# Tuning a helical minibinder against a cupin protein

The target is a cupin domain-containing protein from Pseudomonadota: MSDAIDLGKTVSVADSVIKFRRVVSDTDLRGKSFFAADDVCSNVQSVMGMPEFATTELWRTEHTPVDLVSETVDPTAGPVILNPPANGSVFRVVEFPPDSLVVASLPGKQVSDMMHRTSSIDYAYVIEGEIFAVLDEDEKRLCQGDVMIQRGTAHGWSNRSGKPSLVLFVMLGAKLPV

The starting design is a minibinder of 75 residues: MSLEERRKLSMFPAYMFMLTILFNELASGELSEERRQEVEDKIDSLVDEAREYFKDNPEYLREFDRQLAELYRQQ

Predicted complex (target, then binder):
Amino acid sequence: MSDAIDLGKTVSVADSVIKFRRVVSDTDLRGKSFFAADDVCSNVQSVMGMPEFATTELWRTEHTPVDLVSETVDPTAGPVILNPPANGSVFRVVEFPPDSLVVASLPGKQVSDMMHRTSSIDYAYVIEGEIFAVLDEDEKRLCQGDVMIQRGTAHGWSNRSGKPSLVLFVMLGAKLPV
Amino acid sequence: MSLEERRKLSMFPAYMFMLTILFNELASGELSEERRQEVEDKIDSLVDEAREYFKDNPEYLREFDRQLAELYRQQ
């Protein structure tokens, strides 16, 4: 093998990563509703170089109120941007591998090193599996069907099960307190 | 590919992920002076750690420096 590894490129996600059909509605020039897209969502990217750790970018808005001008450009096209726009939103699914895989992939790091804060309010819904929502002084296990509202707090996610966890997020840009 | 090489392929984007989160917090404009300093110190610590981790891998260091410079430019 003579080719060098390209450090500047995103690692492809594993074949096991769950894909999502995305259906988009719009209004035509006559004012009639129709389906503008119906396809498998194409913007699926690995997290931290781990093929089993994936984001699926479902939608993105730049402003509130949202400008619903009909366009041919997918707003999720291009590089994944972690935070929502300051006045907009992100709609995504994250597939979290078991913590054991994260630890094995990142020597010397713990899942707690991934604690972070974003300038957003996040609505989270557990599609499948389970996940711990970890805060500074407490944590809660969330199972399939559970919801959490992350109000711009320092937090982390820990999958202590032996299976992937799928979590749906709607993130809205927000001003952090103080 | 060896286990060690696979780990480097994960550690590089992991450092960039952690740094990106911290730079995004700085750009938020909502930080107290104390928190801003804390975040800047965490960035410096992660940069030092990453350079040490890749000290024997010059192509990783070159790409790290390139991407780090991009993060600073976006401030």

The binder's first helix supplies most of the starting interface. Its early turns meet target M48 and the stretch from A104 to K109, while its later turns reach target M114, H116 and N83. The second helix forms a salt bridge with target K109, and the third rests against target L7.

All structures and binding effects described here are computed predictions, and none has been measured. Each design makes one substitution in the parent, meaning the best design so far.

## Along the first two helices

The first design makes N24D, late in helix 1, where the asparagine rests against target N83. Predicted binding is about the same, and the parent stays. The aspartate forms a hydrogen bond with N83. Elsewhere, binder S10 gains a hydrogen bond to the backbone of target M48, and binder F12 meets target L7. New hydrogen bonds may only repay the cost of taking polar groups out of water.

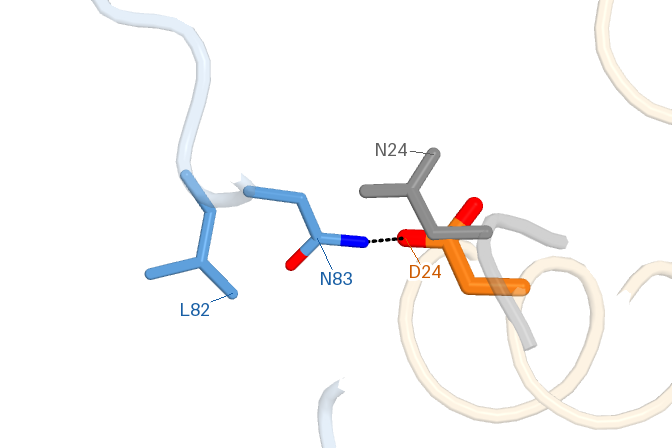
N24D is shown near target L82 and N83, with the old side chain in gray, the new one in orange and target residues in blue. The close-ups each come from a single predicted structure, whose polar contacts are dashed; the discussion ignores those that don't recur across predictions.

S10T adds a methyl group to a helix 1 serine that lies against target S105. Computed binding holds level, so serine is retained. Threonine keeps the S105 contact, while binder F17 picks up target V47 and binder M11 loses target K109. The two small hydroxyl side chains appear interchangeable in this parent.

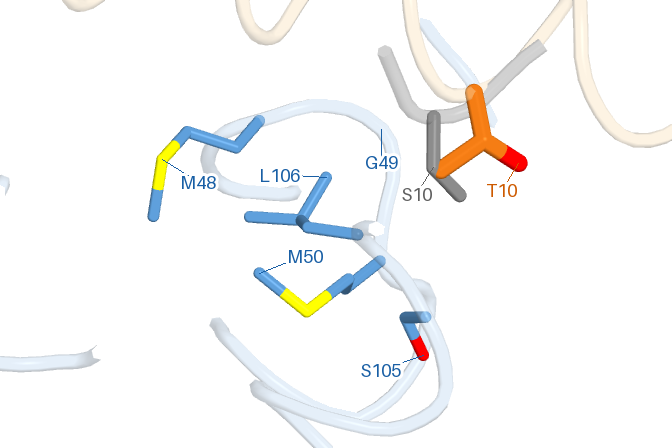
S10T is shown with target M48, S105 and their neighbors.

In helix 2, L46F replaces a leucine that only grazes target K109. The prediction hardly moves, and the substitution is set aside. Phenylalanine brushes target K109 and D113, probably too lightly for its larger surface to count.

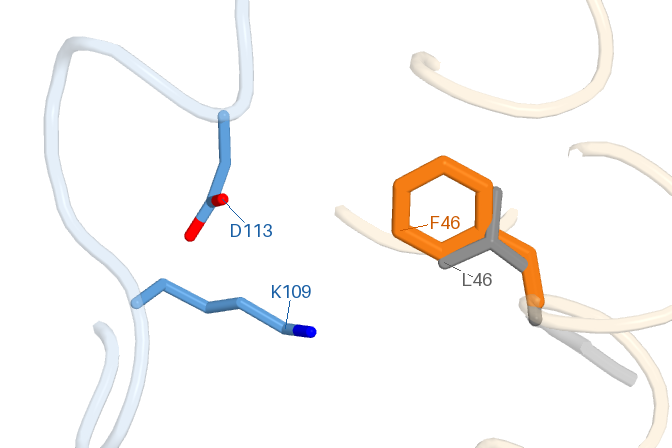
L46F is shown beside target K109 and D113.

E49Q, also in helix 2, alters the glutamate that forms the salt bridge with target K109. The result is a large predicted loss, and E49 stays. The variant has no reliable modelled position on the target. Because glutamine has nearly the same shape but no charge, the attraction to the lysine is probably what matters.

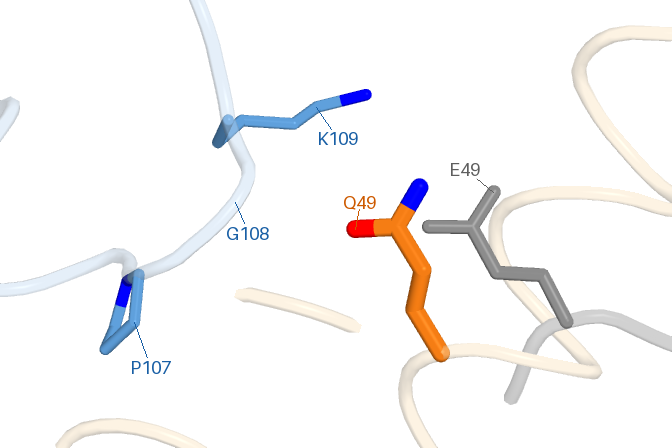
E49Q is shown with target P107, G108 and K109.

## The face of the first helix

A14R puts a long, positive side chain where alanine touches target M48 and L106. This design is expected to be a much weaker binder and is dropped. No dependable complex emerges, so its contacts are unknown. A positive charge plausibly fits poorly between these nonpolar residues, with target K109 nearby.

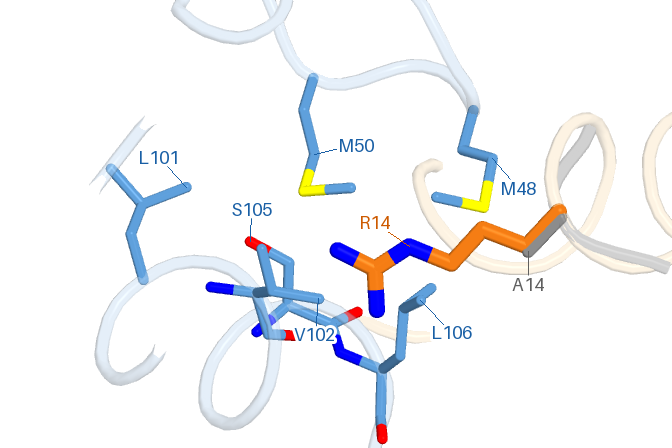
A14R is laid onto the parent's pose, near target M48, M50, V102 and L106.

Farther along the helix, I21H replaces an isoleucine lying against target H116. Computed binding goes up, and this design becomes the parent. Histidine keeps that contact, and binder F17 now meets H116 too. Binder S10 gains a hydrogen bond to the backbone of target M48, and binder F12 reaches target L7. Those last two contacts also appeared with N24D without benefit, so a better fit of flat rings around H116 is the likelier explanation.

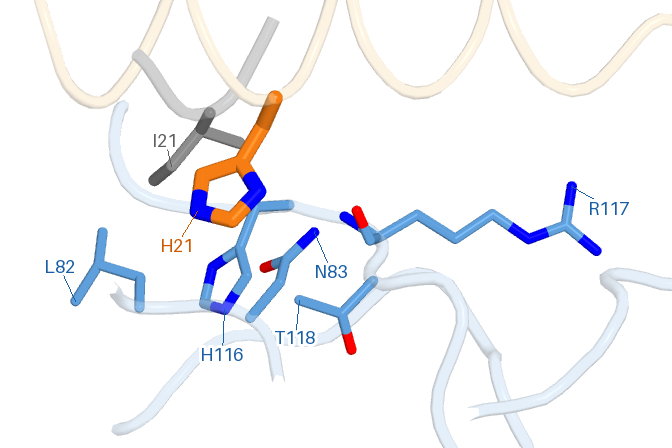
I21H is shown among target L82, N83, H116, R117 and T118.

S10A removes the hydroxyl from a serine that now both touches target S105 and bonds to the backbone of target M48. Predicted binding is weaker, so the parent keeps serine. Alanine still touches S105 but cannot make the hydrogen bond, which likely accounts for the loss.

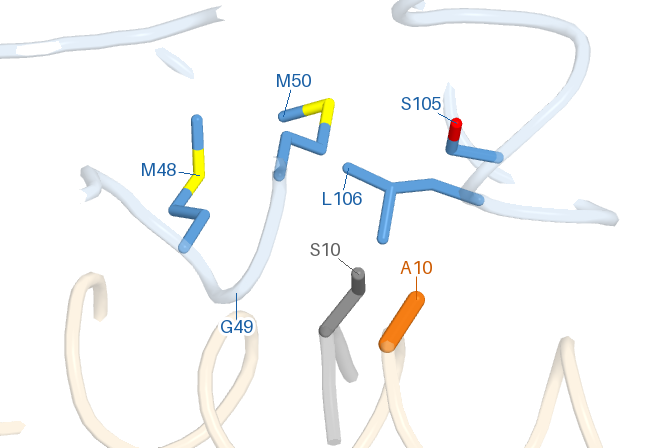
S10A is shown with target M48, G49, M50, S105 and L106.

A14Y places a large aromatic side chain where alanine sits against target M48 and L106. It brings a predicted gain and is carried forward with H21. Tyrosine keeps both contacts, extends to target K109, D113 and M114, and forms a hydrogen bond with the D113 backbone. There seems to be room here that alanine leaves unfilled, which suggests that arginine's problem is more than bulk.

Contacts also change elsewhere. Binder E25 forms a salt bridge with target R117, binder R35 comes close to that same positive residue, and binder Y53 meets target P107. Binder Y15, F17 and M18 lose contacts with target K109, M114 and D113, respectively. The gain may reflect this wider adjustment as well as the ring itself.

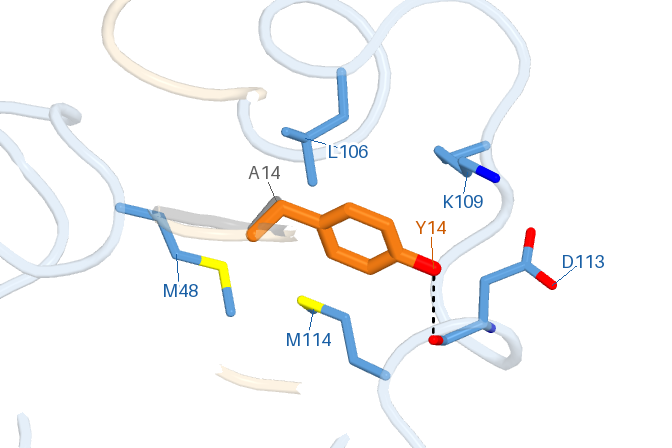
A14Y is shown with target M48, L106, K109, D113 and M114.

S10A is now made in the parent carrying Y14, where serine still contacts target S105 and bonds to the backbone of target M48. Computed binding goes down, and serine is kept. Alanine retains only the S105 contact, and binder R7 loses its hydrogen bond to the backbone of target A104. Binder F12 moves from target L7 to I5, which binder P13 also reaches. A loss in both parents strengthens the case for the hydroxyl.

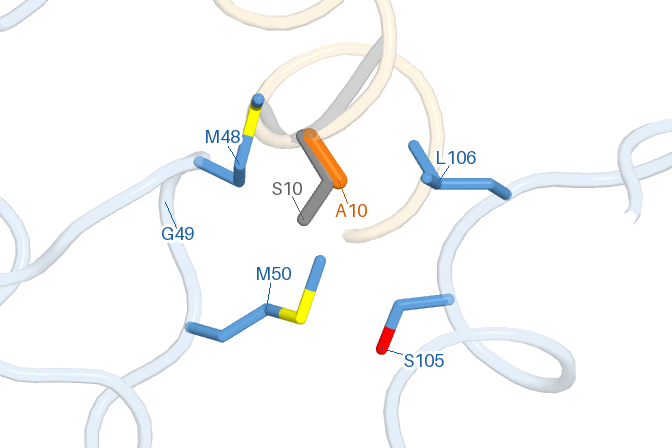
S10A is shown near target M48, S105 and adjoining residues.

## Around the edges of the site

In helix 3, Y60R replaces a tyrosine that leans on target L7. The substitution is expected to hurt badly and is not kept. Arginine finds no lasting contact with the target, the binder shifts position, and binder M11 parts from target K109. The ring against leucine probably provides a nonpolar support that helps orient the whole binder.

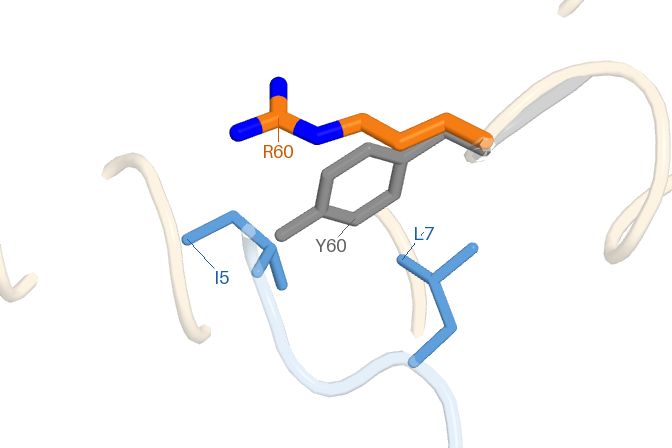
Y60R is shown beside target I5 and L7.

E25F exchanges the helix 1 glutamate paired with target R117 for an aromatic ring. Predicted binding is far weaker, leaving the parent unchanged. The variant cannot be placed on the target with confidence. Phenylalanine cannot form the salt bridge, and removing the negative charge may also expose repulsion between binder R35 and target R117.

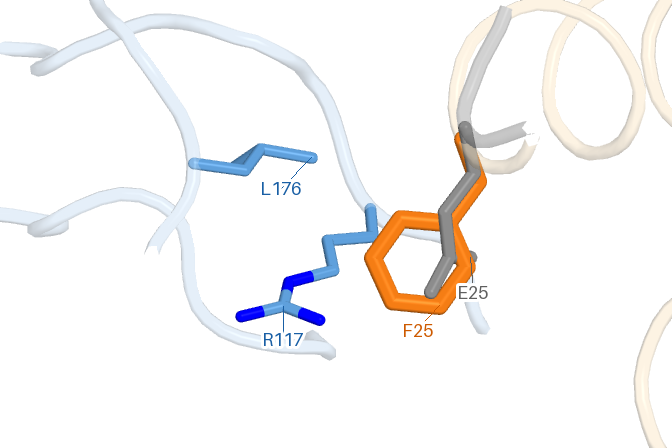
E25F is laid onto the parent's pose, beside target R117 and L176.

S10Y puts a hydroxyl on a much longer side chain, replacing the serine that touches target S105 and bonds to the backbone of target M48. The outcome is a predicted loss, so S10 remains. Tyrosine contacts target G49, M50 and S105, but the M48 hydrogen bond disappears. Binder N24, E25 and E59 gain contacts with target N83, L176 and I5, respectively, while binder R7, F17 and Y53 lose theirs with target A104, H116 and P107. The position seems to need a hydroxyl held close to the helix, as in serine or threonine.

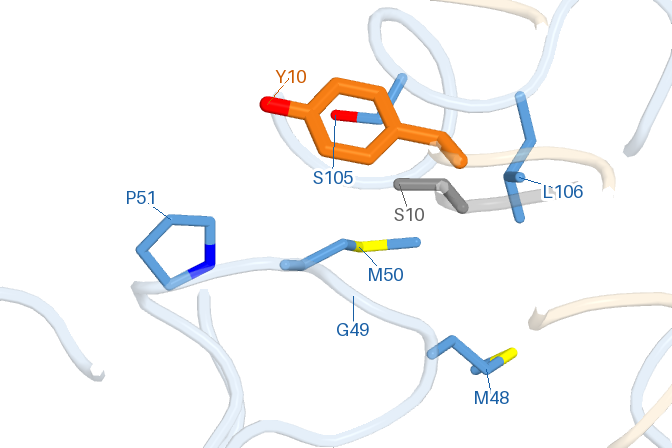
S10Y is shown with target M48 through P51, S105 and L106.

N24D returns in the current parent, where the asparagine only skims target N83 and S119. Computed binding is essentially unchanged, and asparagine stays. Aspartate again forms a hydrogen bond with N83, while binder H21 loses contact with target L82. In neither parent does this bond appear to offer a net benefit.

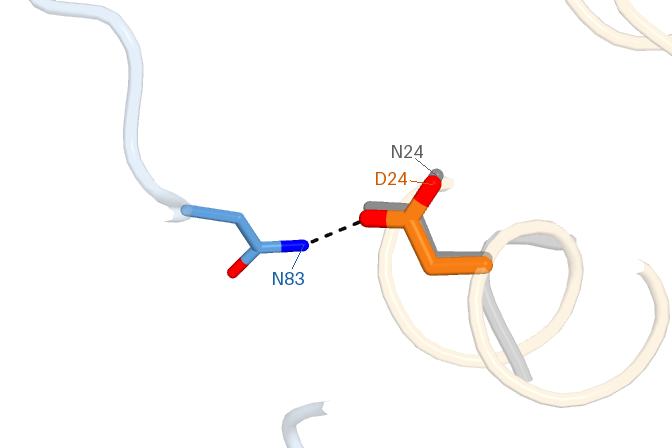
N24D is shown next to target N83.

## The patch around target M48 and L106

M11F changes a helix 1 methionine nestled against target L106, P107 and K109. Computed binding falls sharply, and the design is discarded. Its placement is too uncertain for contacts to be read. Both residues are nonpolar, so shape is the likely issue: methionine can bend along a surface that a rigid ring may not fit.

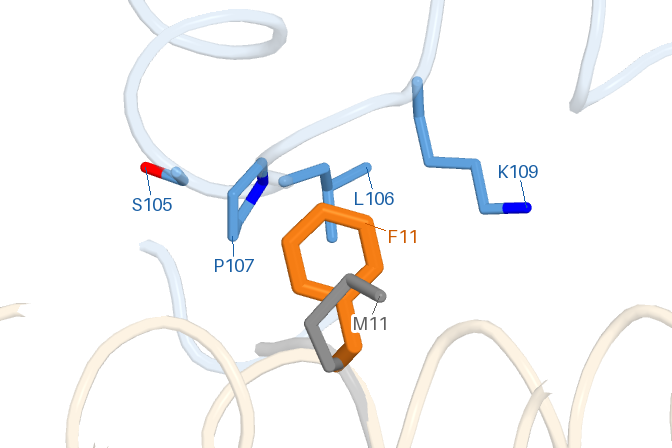
M11F is laid onto the parent's pose, with target S105, L106, P107 and K109.

P13Y replaces a helix 1 proline that touches target M48. This design is expected to be a stronger binder and becomes the parent. Tyrosine covers target M48 and G49. Binder R7, N24 and E25 add contacts with target S105, N83 and L176, respectively, while binder Y53 leaves target P107. The broader packing may explain the gain, though removing proline could also help, since it lacks the backbone NH used in helical hydrogen bonds. This design cannot separate the two effects.

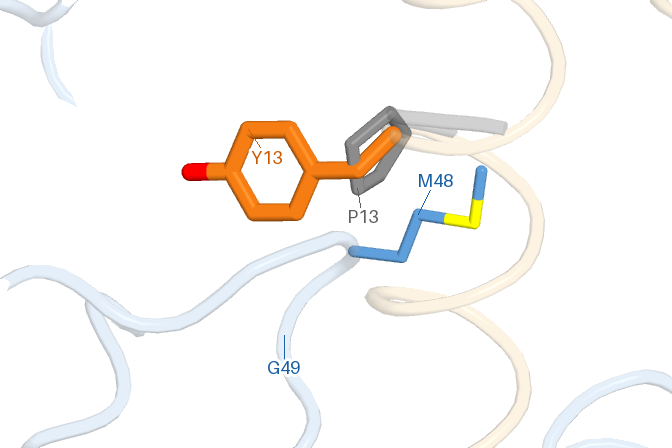
P13Y is shown beside target M48 and G49.

Y14R replaces the tyrosine that spans target M48, L106, K109, D113 and M114 and bonds to the D113 backbone. A large predicted loss follows, and tyrosine stays. As with A14R, no trustworthy bound arrangement is found. Arginine fares poorly whether it replaces a small residue or a large one, suggesting that its charge and flexible chain are ill suited to this largely nonpolar patch.

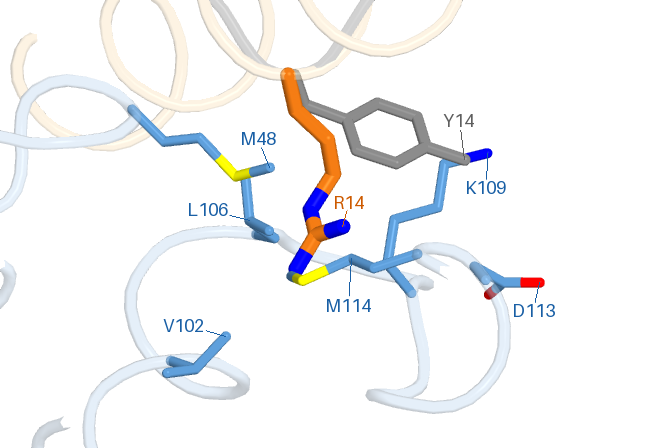
Y14R is laid onto the parent's pose, among target M48, L106, K109, D113 and M114.

## The interface as a whole

The best design carries I21H, A14Y and P13Y: MSLEERRKLSMFYYYMFMLTHLFNELASGELSEERRQEVEDKIDSLVDEAREYFKDNPEYLREFDRQLAELYRQQ

Its predicted binding is far stronger than that of the starting design, and its interface is modelled with confidence.

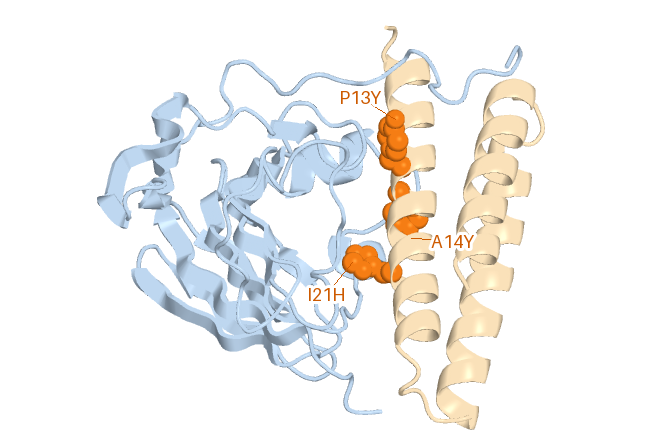
The final complex is shown with the target in pale blue, the binder in pale orange and the side chains from P13Y, A14Y and I21H as orange spheres.

The predictions favor a first helix that presents rings at particular places: tyrosine at 13 over target M48 and G49, tyrosine at 14 reaching from target M48 and L106 to D113 and M114, and histidine at 21 against target H116. Beside these, they favor a small hydroxyl side chain at binder position 10 and a flexible methionine at 11. Glutamates at binder positions 25 and 49 pair with target R117 and K109, and tyrosine at 60 supports the third helix against target L7.

The predictions argue against arginine at binder positions 14 or 60, alanine or tyrosine at 10, phenylalanine at 11, and removing the charge of either glutamate. Aspartate at 24 and phenylalanine at 46 make little computed difference. Added bulk is expected to help where it extends the packing while preserving the salt bridges and the hydrogen bonds to the target's backbone.